# Substitutions in a minibinder against a DUF960 domain-containing protein

## The starting design and its pose

The starting design was a 66-residue minibinder modelled against a bacterial DUF960 domain-containing protein, with its first strand lying alongside a strand of the target. All structures were predicted, and every judgement of binding was computed from them rather than measured.

Target sequence: MEQTSRSLFPLVNIWLDETPTSFTHAFLERLDYEWMIEIVNPYPIPIMETKEFILNISIEQADGMTFSSIPIESYNIEVGNEFTIYRFHMYPPA

Starting binder sequence: MLTINLFKRGLFIKINFQVDASEEEAKRILDDFRDGAILQFGNLGYEAIKVEQKPHTLLVIFRKLQ

Co-folded model of the target and the binder:
Amino acid sequence: MEQTSRSLFPLVNIWLDETPTSFTHAFLERLDYEWMIEIVNPYPIPIMETKEFILNISIEQADGMTFSSIPIESYNIEVGNEFTIYRFHMYPPA
Amino acid sequence: MLTINLFKRGLFIKINFQVDASEEEAKRILDDFRDGAILQFGNLGYEAIKVEQKPHTLLVIFRKLQ
Repeated sequence: MEQTSRSLFPLVNIWLDETPTSFTHAFLERLDYEWMIEIVNPYPIPIMETKEFILNISIEQADGMTFSSIPIESYNIEVGNEFTIYRFHMYPPA
Repeated sequence: MLTINLFKRGLFIKINFQVDASEEEAKRILDDFRDGAILQFGNLGYEAIKVEQKPHTLLVIFRKLQ
């Protein structure tokens, strides 16, 4: 049986609450019951700049597929000396 | 180092902060995040039902008023 490890999709564009966000790299991981997006070194960082928590994310995959305004169910942010990592968890969009 | 975890479940939002800094700097950072979170989620119809602040950590739990 073929493994579904193809679940990792590189991202080329990201919008955090409609704000265009740059990054060193980012990917989408698709599971049957959940999507996870990891972003390394995002800029700008709204929560650090304006204290506004991010509620929705929009993405464009390297293959051109896009998903708009996906509600975020949970997230973890680590701001360290070497790099910043955002991990967002959401239900797969319909 | 700053760590933030946000979790939404039903009518509740739980946010945890952890700051690896001096107690003075951590307090300044956590005060700012506490005030910012209460303002933002208040504007979205959430009331802070728990605010637990320690020297290096902050827990805020919101419930949506509806």

Binder residues L2, I4, L6 and K8 formed backbone hydrogen bonds with target V79, I77, Y75 and E73, respectively. Beside this pairing, a target loop presented F53 to binder L6, to I15 and F17 on the binder's second strand, and to A37, Q40 and F41 on its helix. Each variant was made from the template, meaning the best design so far.

## The second strand, the helix and their surroundings

F17Y was predicted to weaken binding greatly. The phenylalanine had rested against target F53, whereas the tyrosine variant could not be placed reliably. The added hydroxyl may have been hard to accommodate in this particular sequence background.

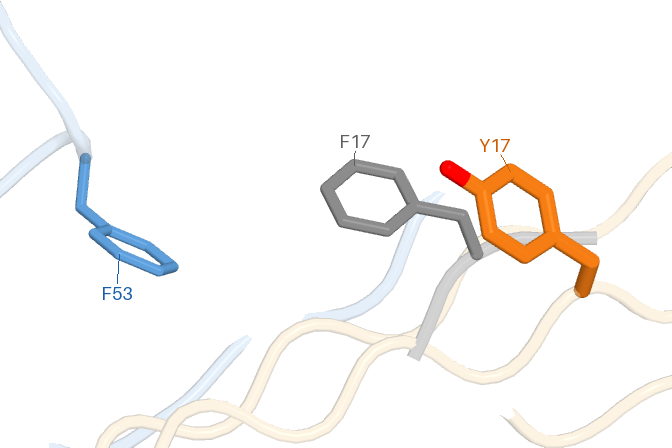
F17Y beside target F53, with the old side chain in gray, the new one in orange and target residues in blue. In every panel, a dashed line is a polar contact in that particular model; the text follows the consensus of the predictions, so the two can differ.

N43R, on the helix, was likely neutral for binding in the model. Neither asparagine nor arginine held a steady contact with the target, so the added charge had no lasting partner there.

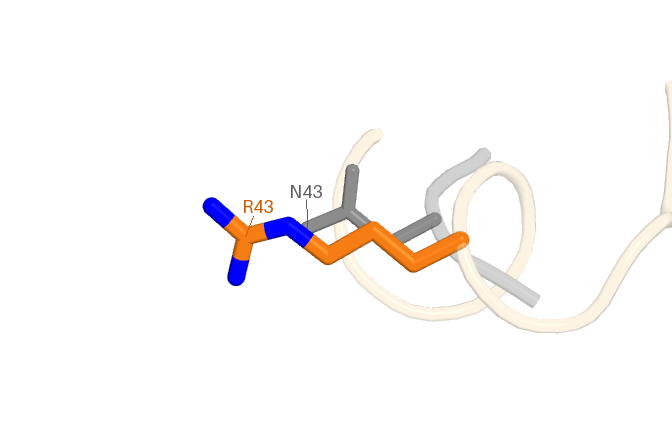
N43R, with no target residue near enough to be drawn.

The neighbouring substitution L44E left predicted affinity about where it was. Leucine and glutamate both only grazed target L55, which may explain why a charge was tolerated in place of a hydrophobic group.

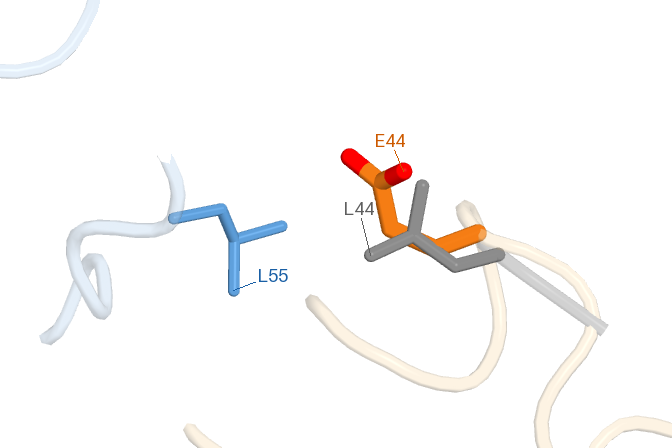
L44E beside target L55.

With L2I, K14I and F17Y together, computed binding stayed level with the template, which was retained. Binder I2 kept the backbone bond to target V79 and the packing against target M48, but no longer packed against V79. On the second strand, position 14 had no steady target contact before or after, and Y17 met target F53 as phenylalanine had. Tyrosine was thus tolerable in this company, although the accompanying substitutions were not separated.

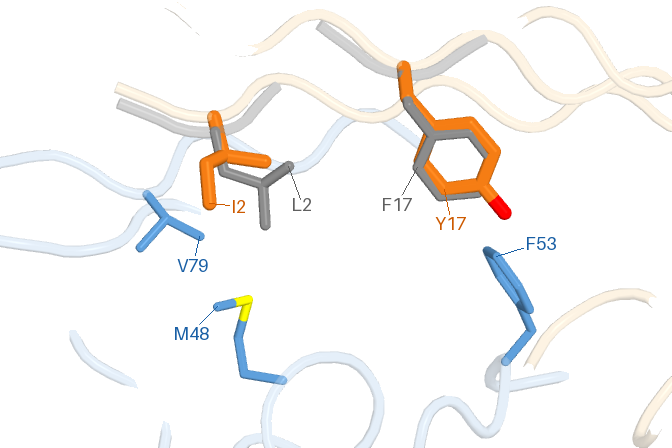
L2I and F17Y with target M48, F53 and V79.

## The paired strand

K8Y sharply weakened modelled binding. The lysine had hydrogen-bonded to the backbone of target I72 and paired with target E73, and the variant had no dependable pose. A rigid aromatic ring probably could not reproduce the reach of a flexible amine.

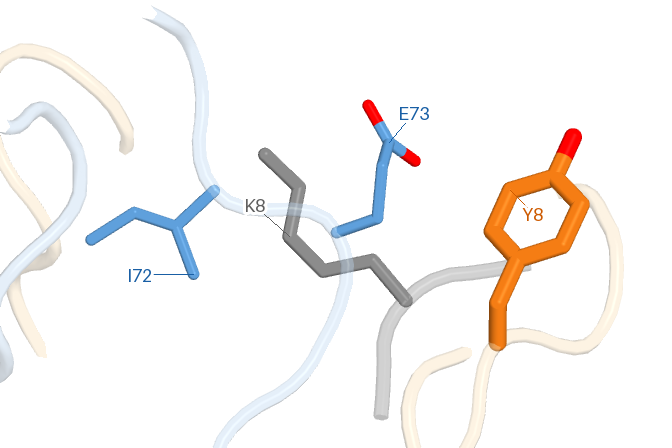
K8Y, laid onto the template's pose, with target I72 and E73.

L2Y was predicted to be detrimental to binding. Leucine had lain against target M48 and V79, but with tyrosine the binder's placement became uncertain. The ring may have been too bulky for this hydrophobic patch.

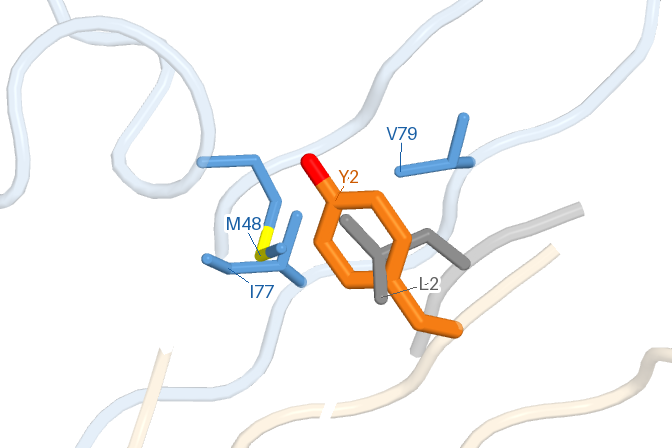
L2Y with target M48, I77 and V79.

For N5S, the expected affinity was lower. The asparagine had both packed against and hydrogen-bonded to target N76. Serine may be too short to do the same, though no reliable pose was available to confirm this.

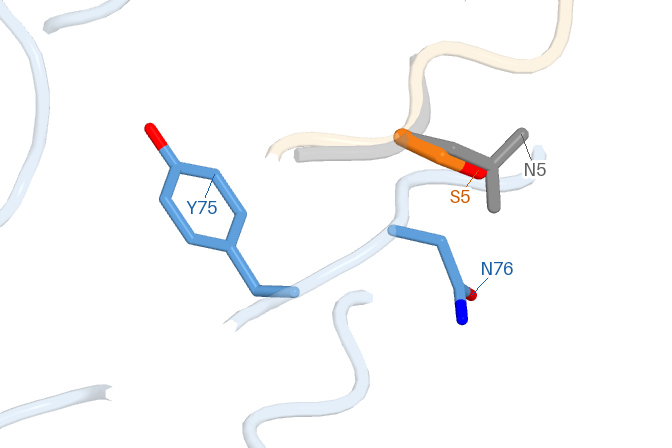
N5S with target Y75 and N76.

With L2K on the binder, predicted binding fell far below the template's, and no convincing complex emerged. Trading leucine for a charged side chain beside the nonpolar target M48 and V79 plausibly carried a cost in shedding water.

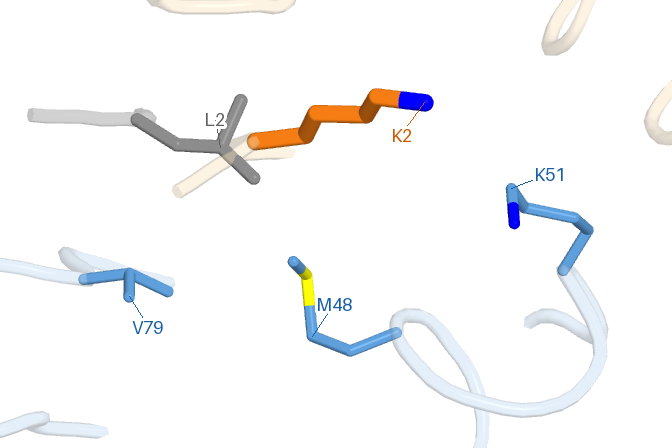
L2K, superposed on the template's pose, with target M48, K51 and V79.

## Around the target's F53 loop

Together, K14I, F17Y and N43R strengthened predicted binding, and this variant became the template. Binder R43 formed a salt bridge with target E52, where asparagine had made no steady contact. Y17 preserved the packing against target F53, and position 14 still had no stable partner. Target F53 also gained a contact with binder I4 and lost one with binder A37.

The salt bridge is a plausible contributor, but N43R alone had not formed it, and F17Y alone had been strongly unfavorable. The gain therefore belonged to the combination.

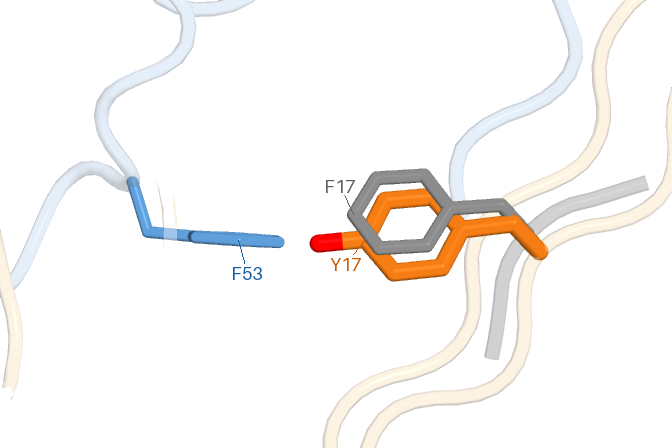
F17Y beside target F53 in the combined variant.

L39K was computed to be beneficial and was carried forward into the template. Neither leucine nor lysine at this helix position engaged the target steadily, so the contacts did not explain the result.

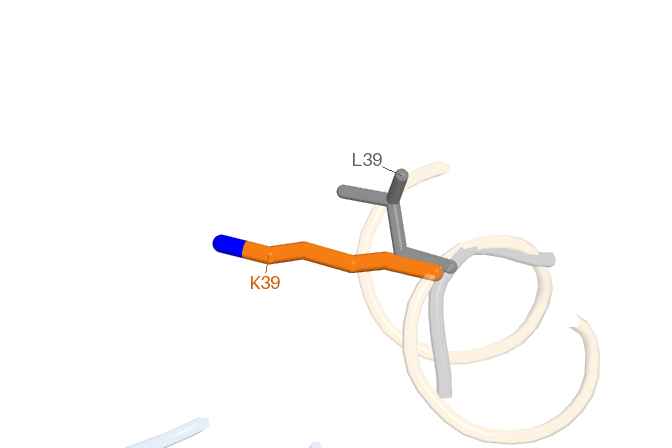
L39K, with no target residue close enough to show.

## Side chains along the first strand

L6F lowered predicted affinity severely. Leucine had packed against target F53, while phenylalanine also reached target S74 and Y75 and kept the backbone bond to Y75. However, binder K8 lost its hydrogen bond to target I72, and binder F41 replaced L44 against target L55. The larger ring seemingly made its extra contacts at the expense of the surrounding fit.

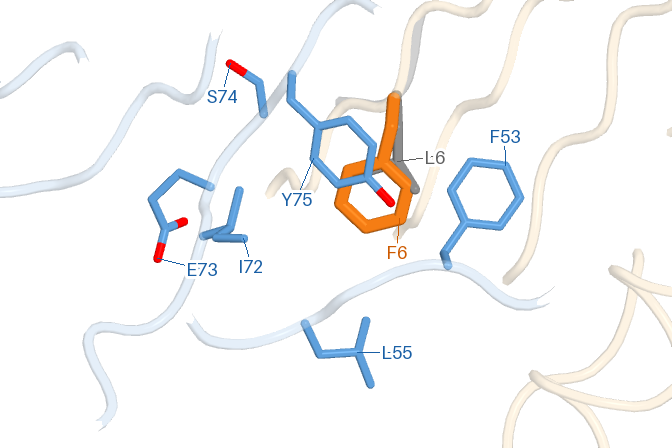
L6F with target F53, L55, I72, E73, S74 and Y75.

With L6Q, computed binding was also far down, and the binder could not be positioned with confidence. A polar amide presumably made a poor replacement for leucine against target F53. Taken with L6F, this suggested a site sensitive to both size and polarity.

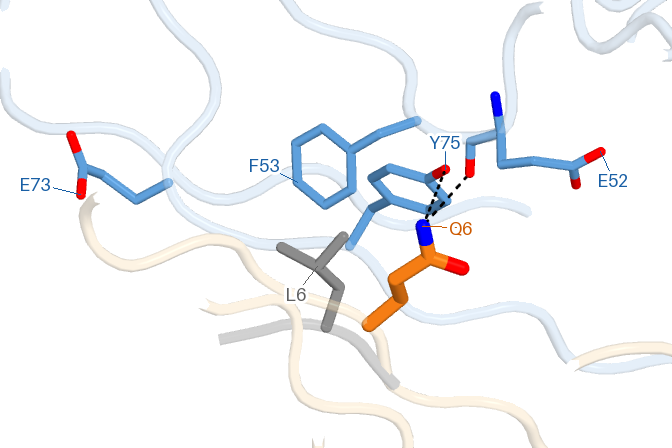
L6Q with target E52, F53, E73 and Y75.

M1N weakened binding in the prediction. Methionine had lain along target E78, whereas asparagine only brushed target V79, G80 and N81. Binder L2 gained packing against target M48, but binder I4 lost target I77 and binder L44 lost target L55. The long methionine may have helped seat the end of the strand.

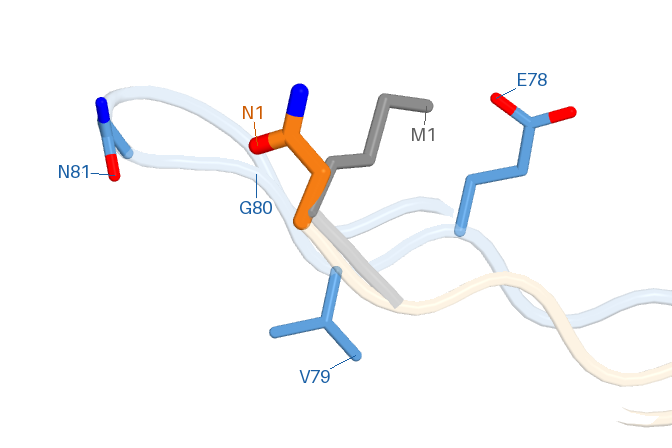
M1N with target E78, V79, G80 and N81.

The combination of M1S, L2I and T3S was expected to be strongly detrimental. Binder S1 gave up methionine's packing on target E78 for glancing contacts with target V79 and G80. I2 added target M48 while keeping V79, and S3 hydrogen-bonded to target E78, which threonine had only skimmed. Binder I4 also gained a backbone hydrogen bond with target N76, and binder L6 gained packing on target Y75. Losing methionine may have outweighed these additions, consistent with M1N, but the individual effects were not isolated.

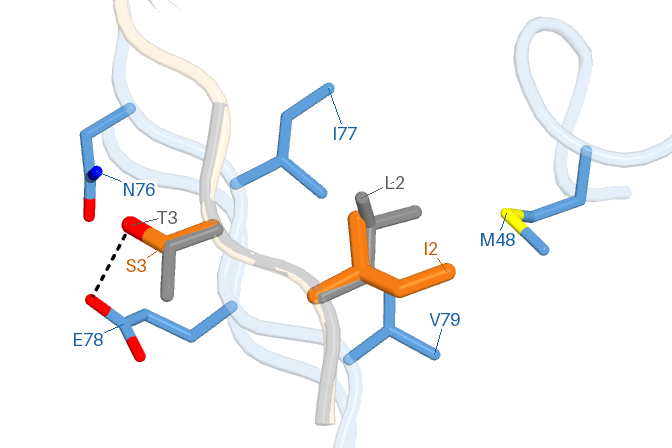
L2I and T3S with target M48, N76, I77, E78 and V79.

T3W brought a large drop in modelled affinity. Threonine had lightly touched target N76, I77 and E78, and tryptophan packed against E78. Binder L6 gained target Y75, while binder F41 took over from L44 at target L55. These changes did not readily account for so large a loss.

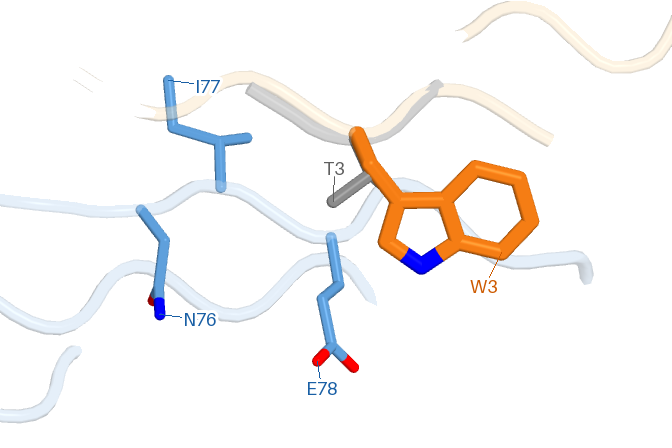
T3W with target N76, I77 and E78.

With L2I alone, predicted binding rose, and the variant became the template. Leucine had packed against target V79 in the preceding template, whereas isoleucine packed against target M48 and preserved the backbone bond to V79. Binder L6 also gained target Y75. Isoleucine's β-branched side chain favors strands and may have suited the site by remaining nonpolar, unlike lysine, and compact, unlike tyrosine. Its benefit here also implicated M1S, T3S or both in the earlier combined loss.

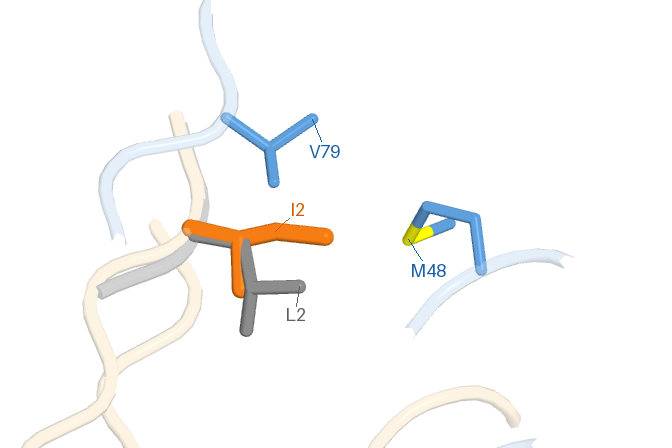
L2I with target M48 and V79.

## Aromatic residues on the flanks

F7Q, on the first strand, greatly weakened computed binding. Phenylalanine had only grazed target E73 and S74, while glutamine packed against S74. Binder N5 shifted its hydrogen bond from target N76 to the backbone of target Y75, and binder F41 replaced L44 at target L55. The ring may have mattered indirectly, by supporting the strand's geometry.

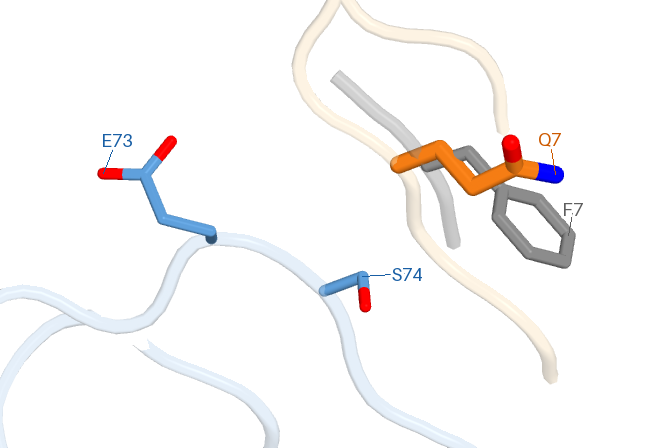
F7Q with target E73 and S74.

F33W, on the helix, was predicted to be highly detrimental. Phenylalanine had contacted target I47, M48 and K51, and tryptophan retained only M48 and K51. Binder I2 also lost target M48, although binder F7 gained packing on target S74. The larger indole probably disturbed the patch that binder positions 2 and 33 shared.

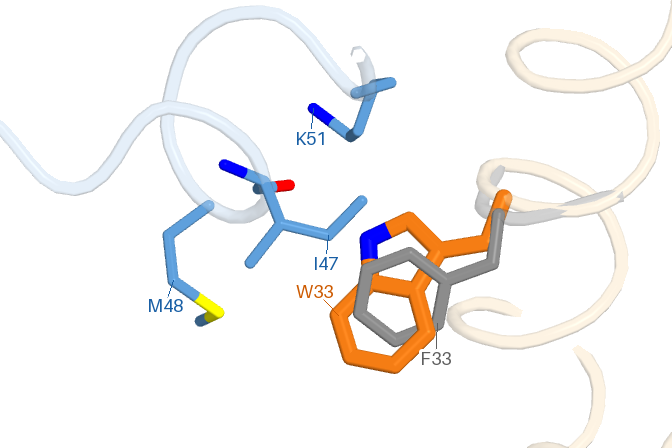
F33W with target I47, M48 and K51.

## The interface as a whole

The best design carried L2I, K14I, F17Y, L39K and N43R. It was predicted to bind far better than the starting design, and its interface was modelled with confidence.

Final binder sequence: MITINLFKRGLFIIINYQVDASEEEAKRILDDFRDGAIKQFGRLGYEAIKVEQKPHTLLVIFRKLQ

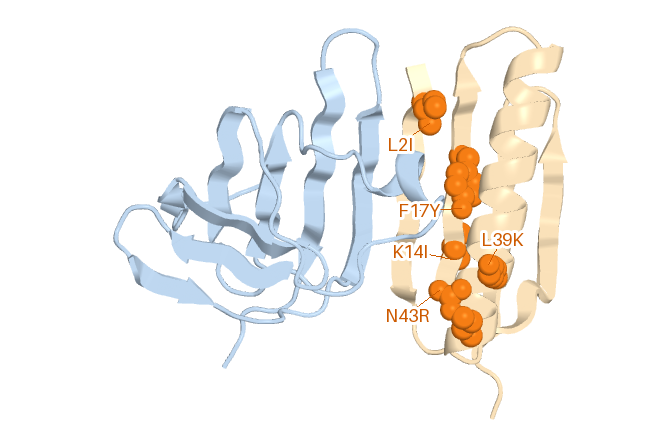
The final complex, with the target in pale blue, the binder in pale orange and the side chains that differ from the start as orange spheres.

The predictions favored a binder strand paired with target residues 73 to 79 through the backbones of binder positions 2, 4, 6 and 8. Medium-sized aliphatic side chains suited its hydrophobic face: I2 against target M48, I4 against target I47, F53 and I77, and L6 against target F53 and Y75. They also favored keeping the long M1 beside target E78, N5 and K8 for hydrogen bonds to target N76 and I72, and T3 and F7 despite their light contacts.

Beyond the strand, the preferred design surrounded target F53 with binder I15, Y17, Q40 and F41, set binder F33 against target I47, M48 and K51, and paired binder R43 with target E52. Y17 and R43 were favorable only as a set with I14, and lysine was preferred at binder position 39 without any steady contact. On the binder, the predictions disfavored greater aromatic bulk at positions 2, 3, 6, 8 and 33, charged or polar replacements at 2, 6 and 7, and shorter side chains at 1 and 5, even where a substitution added contacts.